Biochemist: This site mixes charged side chains with exposed prolines, phenylalanines and aliphatic residues. How does an antibody cover the greasy parts without stranding the charges? The target is an HTH hxlR-type domain-containing protein from a Thermoprotei archaeon.

Target: MKREFWRALRVAEPFTASYIYEILLEISKGPKRFVDLKEACPNEKTRSKRLKELLRKQLIKAVVLEDPFNRPRIFYVLTEKGDRVLSALRKLREVCVEKG

Starting antibody Fv: VH: EVQLVESGGGLVQPGGSLRLSCAASGFTLDDDLIHWVRQAPGKGLEWVARINIKKGNTNYADSVKGRFTISADTSKNTAYLQMNSLRAEDTAVYYCARADLRKTFRGLDYWGQGTLVTVSS VL: DIQMTQSPSSLSASVGDRVTITCRASQDIVNVLAWYQQKPGKAPKLLIYSHKQLESGVPSRFSGSGSGTDFTLTISSLQPEDFATYYCQQLLNRTFTFGQGTKVEIK

Co-folded model of the target and the binder:
């Protein structure tokens, strides 16, 4: 229990959470391909690393969807756990940027 | 100021043909899907067809496949629905609507006012 | 084709009521679902995309929930201007099918 709490807290840490919130937020708006996340995480190596981490933690999953353009592509979608984590991160960020 | 305007509706006999236009103004058709959605009097919405403006690929509902052809002319900023072999069940208000491909899976955010097609002897 | 089934077909409610409309997909649509409002004589208006994301300008009394195959549109406190027919639409499959609609009547 205590180790799991600290692992969860590290996922939320600003340093280890670089781009995590931004990526989850974009994916929450609908399925996203790797290239669709460029504005959320411009560096491709970092983006790939964050996506692998999110997949490993089961906050997102990869699915094959038909590309609206003309062919199947891999898209990332938010899991229910990922949605709950995003909601918690949003609340945490609101508290952390409050002035007071 | 962003608008889609349908035109070309009217009365046509069964077996006849009609071409609908969907003119875009206030923006340039580019990374967009243009959809045609119809609504028979007193009934619900039925998706008919869509075209990827930039790539040209199309999809059709089974009910119209082989009879209807969707196309676009980007020089006129206009999409079209060519309707052939019309049947009474094709009677509906025809809407064109846009999905922005830069915001994938976001749904149809702009709709025209619709144009009525009546298929009757 | 993915079939979309809405329930109920119609309902009557009073101003201030909480209204729920359900939409069921014949297969998992990975939350790629939109909700539309259509008032008589008007084109449909996008309310919600990606099953729970509110379109810009839509009042916060509208919300979406659900996952996978089962989705709900909720109006937390019904207003007179909410008299309309509501449609769900799946945007996953190339055919983009709509539900049959739910008419909301104000008592």
């Amino acid at each position: 229990m205590k180790r799991e709490f600290w692992r969860a807290l590290r996922v939320a840490e600003p340093f280890t959470a670089s781009y995590i919130y931004e990526i989850l937020l974009e994916i929450s708006k609908g399925p996203k391909r790797f290239v669709d996340l460029k504005e959320a995480c411009p560096n491709e190596k970092t983006r790939s690393k964050r996506l692998k981490e999110l997949l490993r933690k089961q906050l997102i999953k990869a699915v094959v969807l038909e590309d609206p353009f003309n062919r199947p592509r891999i898209f990332y979608v938010l899991t229910e756990k990922g949605d709950r984590v995003l909601s918690a991160l949003r609340k945490l960020r609101e508290v952390c940027v409050e002035k007071g | 100021e962003v608008q889609l305007v349908e035109s070309g509706g009217g009365l046509v006999q069964p077996g006849g043909s009609l071409r609908l236009s969907c003119a875009a103004s206030g923006f340039t058709l580019d990374d967009d899907l243009i959809h045609w959605v119809r609504q028979a009097p007193g009934k619900g919405l039925e998706w008919v067809a869509r075209i990827n403006i930039k790539k040209g690929n199309t999809n059709y509902a089974d009910s119209v496949k082989g009879r209807f052809t969707i196309s676009a002319d980007t020089s006129k900023n206009t999409a079209y629905l060519q309707m052939n072999s019309l049947r009474a069940e094709d009677t509906a208000v025809y809407y064109c609507a846009r999905a922005d491909l830069r915001k994938t899976f976001r749904g149809l955010d702009y709709w025209g006012q619709g144009t009525l097609v009546t298929v009757s002897s | 084709d993915i079939q979309m089934t809405q329930s109920p077909s119609s309902l009557s409610a009073s101003v201030g009521d909480r209204v729920t409309i359900t939409c069921r997909a014949s297969q998992d649509i990975v939350n790629v679902l939109a909700w539309y409002q259509q008032k008589p004589g008007k084109a449909p208006k996008l309310l919600i995309y990606s099953h729970k994301q509110l379109e810009s300008g839509v009042p916060s009394r509208f919300s979406g929930s659900g996952s996978g195959t089962d989705f709900t549109l909720t109006i937390s406190s019904l207003q007179p201007e909410d008299f309309a027919t509501y449609y769900c639409q799946q945007l996953l499959n190339r055919t983009f099918t709509f539900g049959q609609g739910t008419k909301v009547e104000i008592k």

Structural biologist: No binder here has been made or tested; structures and binding effects alike are computed. Numbering runs sequentially along each chain. Residues marked heavy or light are the antibody's, and the rest are the target's.

Biochemist: Do light Tyr49Trp and Gln53Thr raise, lower or preserve predicted binding?

Structural biologist: They lower it, so the starting design stays. Light Tyr49, in the framework, grazes Lys29, while tryptophan finds no lasting contact. In CDR-L2, light Gln53 hydrogen-bonds to the Ser28 backbone; threonine, probably too short, only brushes Lys29.

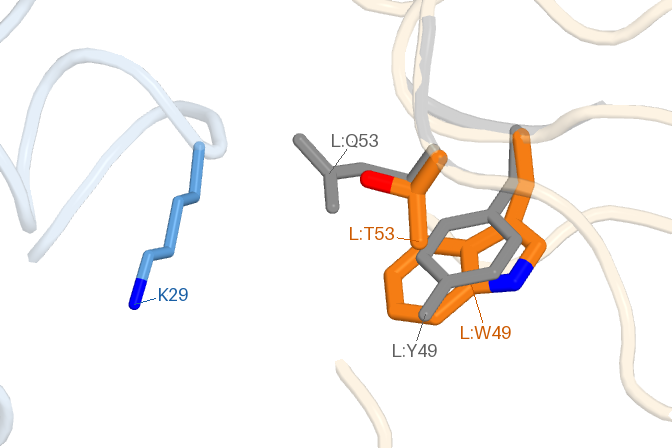
Light Gln53Thr and Tyr49Trp near Lys29, the old binder overlaid on the new pose, with old side chains gray, new ones orange and target residues blue. These views use one predicted model apiece and draw its polar contacts as dashes; some don't hold up in repeat predictions, and the text doesn't count them.

Biochemist: What do heavy Asn57Gly, heavy Phe105Arg and light Val32Trp do to the modelled complex?

Structural biologist: They weaken it greatly. Heavy Asn57 in CDR-H2 rests on Asn70, light Val32 in CDR-L1 on Pro31, and heavy Phe105 in CDR-H3 on Pro31, Leu65, Pro68 and Phe75. The variant cannot be placed reliably. A charge on that nonpolar patch is a plausible cause, but three contacts change together.

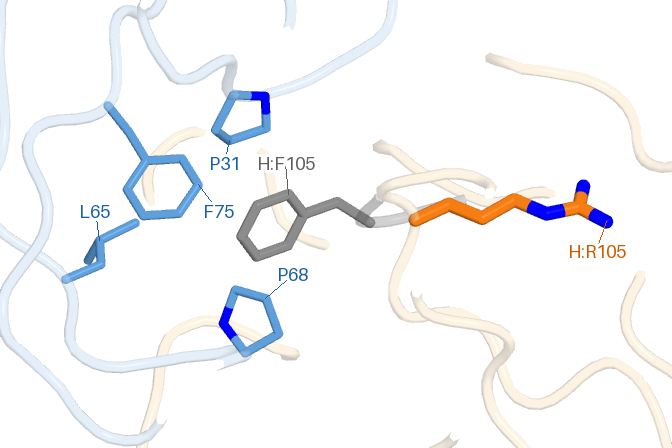
Heavy Phe105Arg with Pro31, Leu65, Pro68 and Phe75.

Biochemist: With heavy Asn57Lys and light Val30Ile, is predicted binding tighter or looser?

Structural biologist: About the same, so neither is kept. The lysine only skims Glu66 and Asn70. Light Val30 in CDR-L1 has no stable contact, and isoleucine just reaches Pro31, Lys61, Val63, Leu65 and Val77.

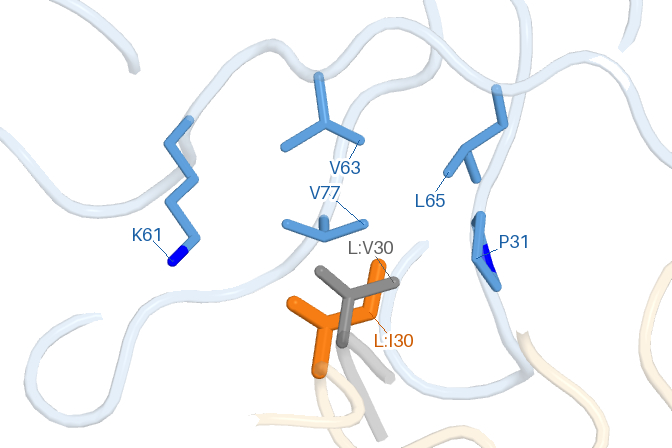
Light Val30Ile with Pro31, Lys61, Val63, Leu65 and Val77.

Biochemist: Is a variant with heavy Asp31Gly, heavy Phe105Ala and light Tyr49Leu predicted to bind worse?

Structural biologist: Yes, worse. Alanine loses the phenyl ring's packing, leucine leaves Lys29, and the CDR-H1 glycine gains only a graze of Pro68. The pose shifts, breaking light Gln53's hydrogen bond and light Arg94's salt bridge to Glu66. I suspect the missing ring most.

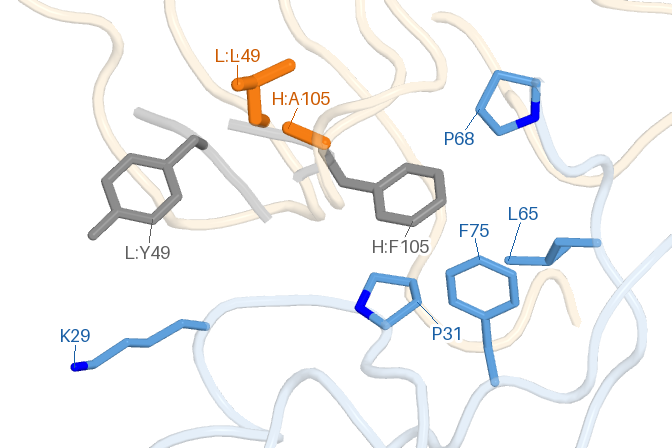
Heavy Phe105Ala and light Tyr49Leu with Lys29, Pro31, Leu65, Pro68 and Phe75.

Biochemist: Will heavy Arg50Leu, heavy Asn52Phe and light Tyr49Arg let the model engage more strongly?

Structural biologist: No, far less strongly. Both heavy residues, in CDR-H2, originally brush Pro68. The phenylalanine now lies against Phe69, but the leucine and the light arginine hold nothing. Heavy Asn57 leaves Asn70, and light Gln53 again loses its bond. No single mutation can be blamed.

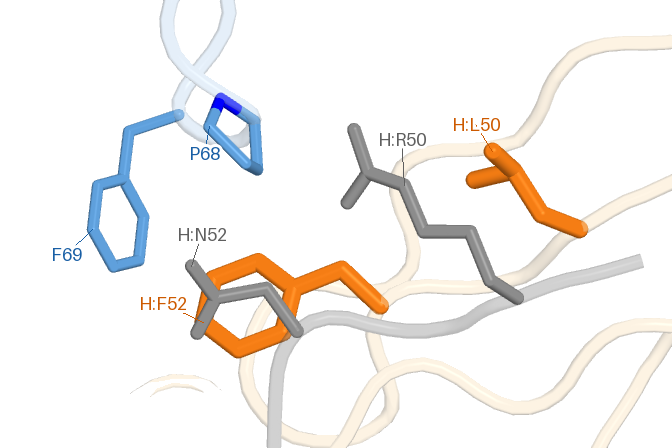
Heavy Asn52Phe and Arg50Leu with Pro68 and Phe69.

Biochemist: Suppose heavy Thr104Met and light His51Arg are present. Is the predicted binder poorer?

Structural biologist: No, better, and it becomes the best design so far. In CDR-H3, threonine hardly reaches Pro31, whereas the longer, flexible methionine settles against Pro68, Phe69 and Phe75. In CDR-L2, arginine replaces an unengaged histidine and forms a salt bridge with Asp83. Heavy Asn52 also gains a hydrogen bond to the Pro68 backbone. Either mutation, or both, could account for the gain.

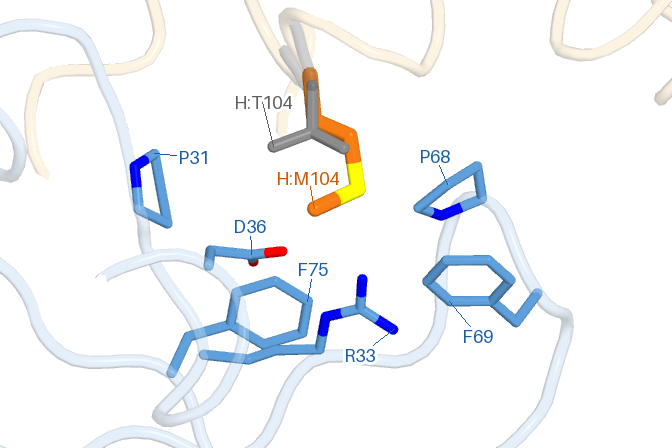
Heavy Thr104Met with Pro31, Arg33, Asp36, Pro68, Phe69 and Phe75.

Biochemist: Does light Val32Leu raise, lower or preserve computed affinity?

Structural biologist: It lowers it. Both side chains sit on Pro31, but light Leu92 loses Leu65, and a new hydrogen bond from heavy Asn57 to Asn70 does not compensate. The extra bulk may disturb neighbouring packing.

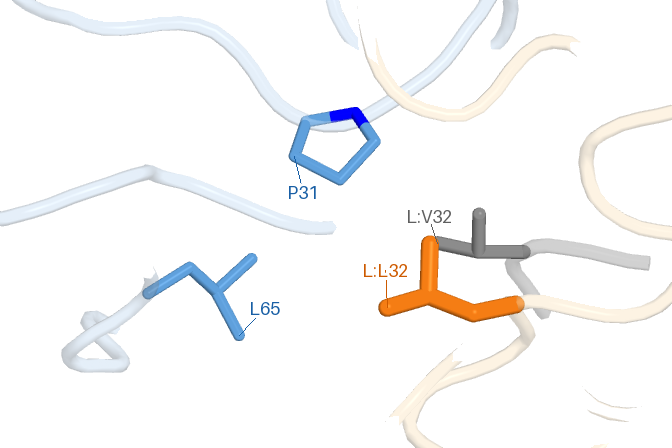
Light Val32Leu with Pro31 and Leu65.

Biochemist: What does light Lys52Asp do to the predicted strength of the complex?

Structural biologist: Nothing notable, and lysine stays. This CDR-L2 residue gives up its salt bridge with Asp83, the aspartate merely brushes Ser28, and heavy Asn52 loses its backbone bond. Perhaps light Arg51 is partner enough for Asp83.

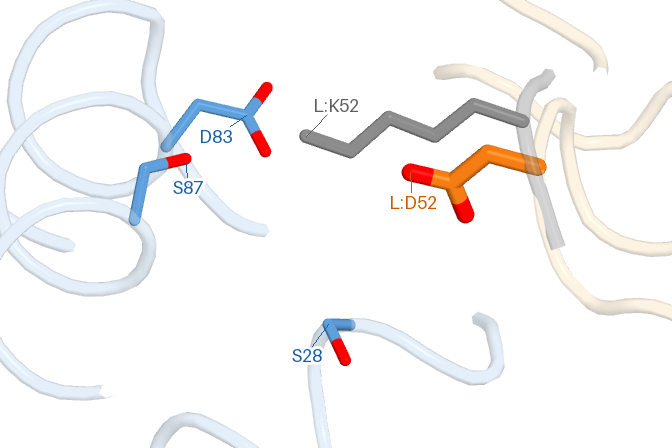
Light Lys52Asp with Ser28, Asp83 and Ser87.

Biochemist: Is heavy Asn57Phe expected to bind more or less tightly than the best design so far?

Structural biologist: About equally, so it is dropped. Asparagine bonds to the Pro68 backbone and touches Asn70; phenylalanine lies on Phe69 instead. Heavy Asn52 makes a similar switch. Nonpolar contact seems to offset the lost hydrogen bonds.

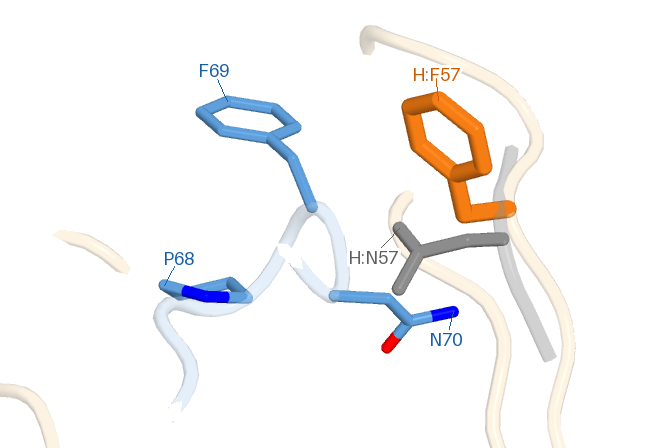
Heavy Asn57Phe with Pro68, Phe69 and Asn70.

Biochemist: Is light Val30Tyr worse in the predictions?

Structural biologist: No, it is better, and is carried forward. Valine by now touches only Val77, while tyrosine spreads across Lys61, Val63, Leu65 and Val77, although heavy Phe105 loses Leu65. A broad ring seems to suit this largely aliphatic strand surface, which isoleucine only skims.

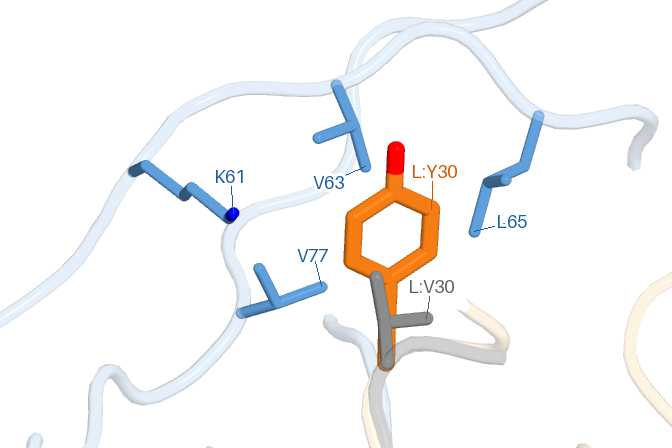
Light Val30Tyr with Lys61, Val63, Leu65 and Val77.

Biochemist: Will heavy Lys54Gln and Lys103His strengthen modelled binding?

Structural biologist: No, it stays about as strong, and neither is kept. Neither lysine, in CDR-H2 and CDR-H3 respectively, holds the target. Glutamine grazes Phe69 and histidine stays unengaged. Heavy Arg106 no longer crowds the like-charged Lys29, but light Ser67 leaves Glu80.

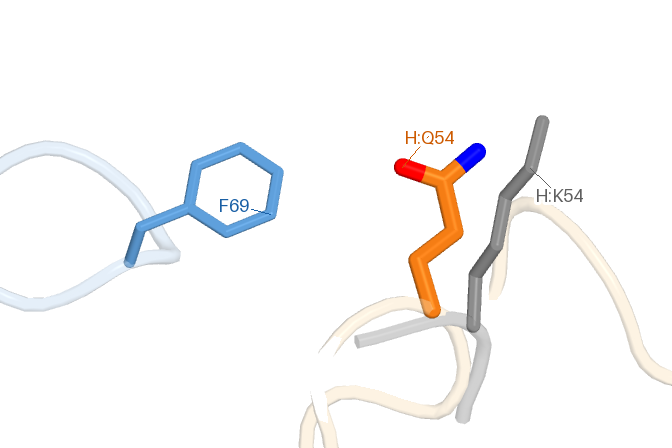
Heavy Lys54Gln with Phe69.

Biochemist: Suppose we have heavy Asn57Ser and Phe105Met. Is that a poorer binder by prediction?

Structural biologist: Yes, poorer. Serine gives up asparagine's bond to Pro68 and its contact with Phe69. Methionine keeps the ring's partners, Pro31 and Phe75, and adds Leu65. A rigid ring may fit better than a flexible chain, but the serine could also be responsible.

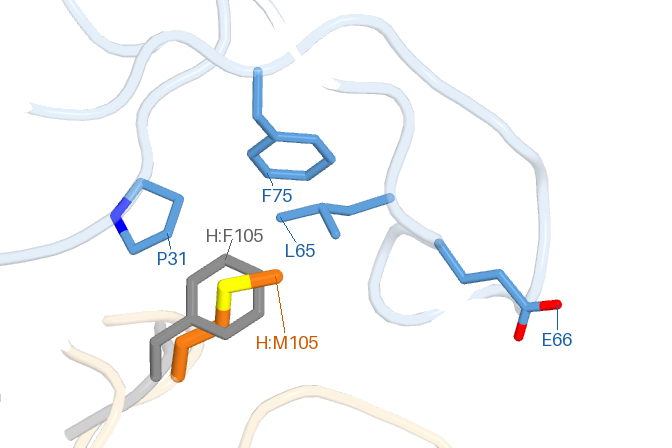
Heavy Phe105Met with Pro31, Leu65, Glu66 and Phe75.

Biochemist: Do heavy Arg106Tyr, light Leu92Phe and light Arg94Ser raise, lower or preserve predicted binding?

Structural biologist: They lower it. The CDR-H3 tyrosine keeps contact with Lys29 without arginine's repulsion. In CDR-L3, phenylalanine adds Val63 to Leu65, and serine meets Asp67 where arginine grazes Glu66. Those changes look harmless, and other contacts form too, but heavy Arg50, Lys55 and Leu101 lose Asn70, Phe69 and Pro68 respectively. Loosening the hold on that stretch may be the cost.

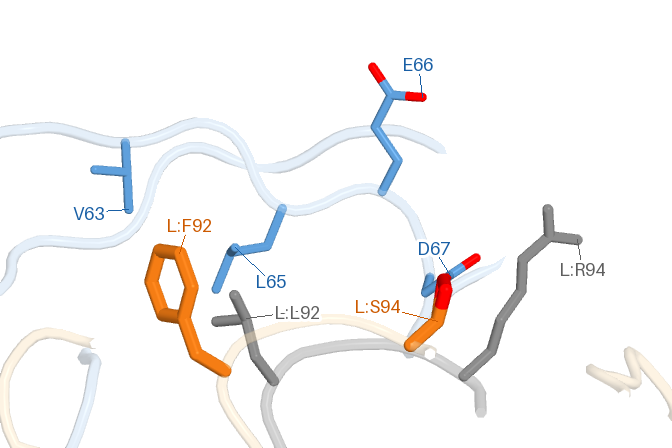
Light Leu92Phe and Arg94Ser with Val63, Leu65, Glu66 and Asp67.

Biochemist: What does heavy Asn57Val do to the computed strength of the complex?

Structural biologist: Little, so asparagine remains. Valine cannot make the side-chain hydrogen bond to Pro68, but it nestles against Asn70 as well as Phe69, apparently an even exchange.

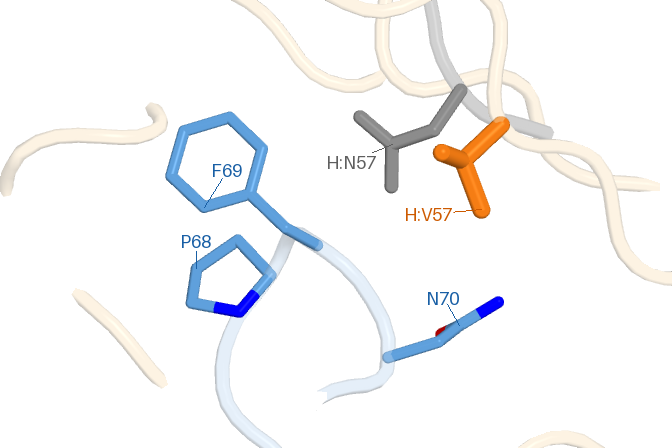
Heavy Asn57Val with Pro68, Phe69 and Asn70.

Biochemist: Is heavy Leu29Phe predicted to bind more or less tightly?

Structural biologist: About as tightly, and it is not adopted. Neither side chain at this CDR-H1 position engages the target. Heavy Arg50 gains a bond to the Pro68 backbone, without evident benefit.

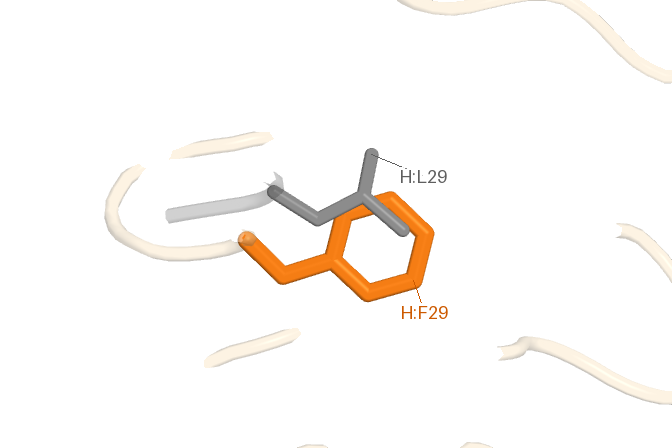
Heavy Leu29Phe, with no target residue close enough to draw.

Biochemist: Are heavy Asn52Ala, heavy Asn57Val and light Glu55Gln together worse in the model?

Structural biologist: No, better, and all three are kept. Both asparagines surrender their bonds to the Pro68 backbone, which heavy Arg50 now engages. The alanine, the valine and heavy Leu101 gather on Phe69. Light position 55, in CDR-L2, is out of contact either way. Since valine alone changes little, the gain seems to need at least one of the others, plausibly the alanine.

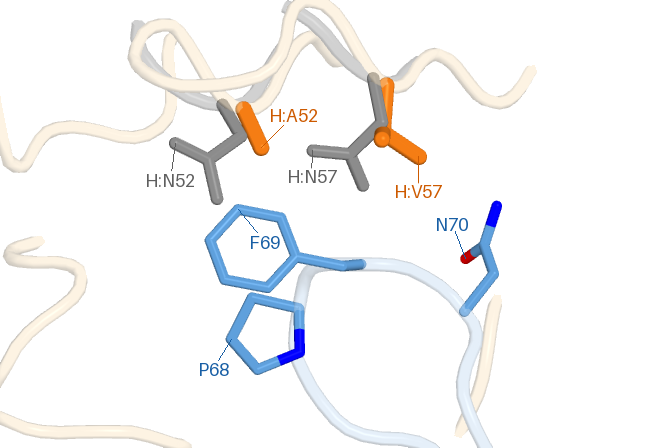
Heavy Asn57Val and Asn52Ala with Pro68, Phe69 and Asn70.

Biochemist: Which design is best overall?

Structural biologist: That one, with a confidently modelled interface and far better predicted binding than the start. It carries heavy Asn52Ala, Asn57Val and Thr104Met, and light Val30Tyr, His51Arg and Glu55Gln.

Final design: VH: EVQLVESGGGLVQPGGSLRLSCAASGFTLDDDLIHWVRQAPGKGLEWVARIAIKKGVTNYADSVKGRFTISADTSKNTAYLQMNSLRAEDTAVYYCARADLRKMFRGLDYWGQGTLVTVSS VL: DIQMTQSPSSLSASVGDRVTITCRASQDIYNVLAWYQQKPGKAPKLLIYSRKQLQSGVPSRFSGSGSGTDFTLTISSLQPEDFATYYCQQLLNRTFTFGQGTKVEIK

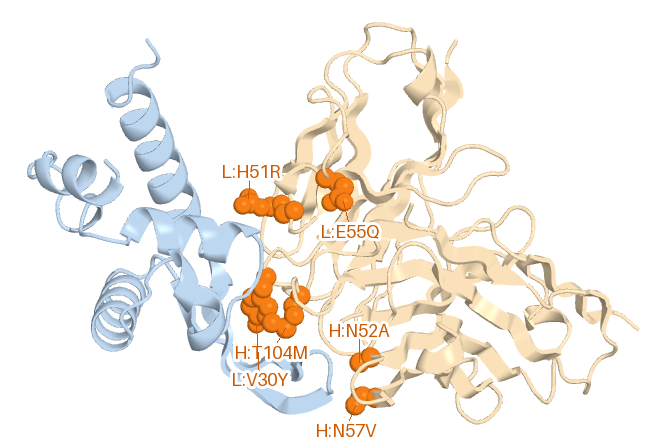
The whole final complex, target pale blue and binder pale orange, with side chains that differ from the start as orange spheres.

Biochemist: So what does this target want from a binder?

Structural biologist: The predictions favor nonpolar cover in the middle: heavy Phe105 on Pro31 and Phe75, heavy Met104 and Leu101 around Pro68, and small nonpolar residues at heavy 52 and 57 against Phe69. The clearest single gain is a broad aromatic ring at light 30, over Val63, Leu65 and Val77.

Around that, they favor polar partners: heavy Arg50 for the Pro68 backbone and Asn70, light Gln53 for the Ser28 backbone, and positive charge near Asp83, though light Lys52 appears dispensable alongside light Arg51.

They argue against enlarging light Val32 to leucine. Every step replacing heavy Phe105 or light Tyr49 also fares worse, though always with other mutations present. And a new contact is not worth chasing if it loosens the hold on Pro68, Phe69 and Asn70.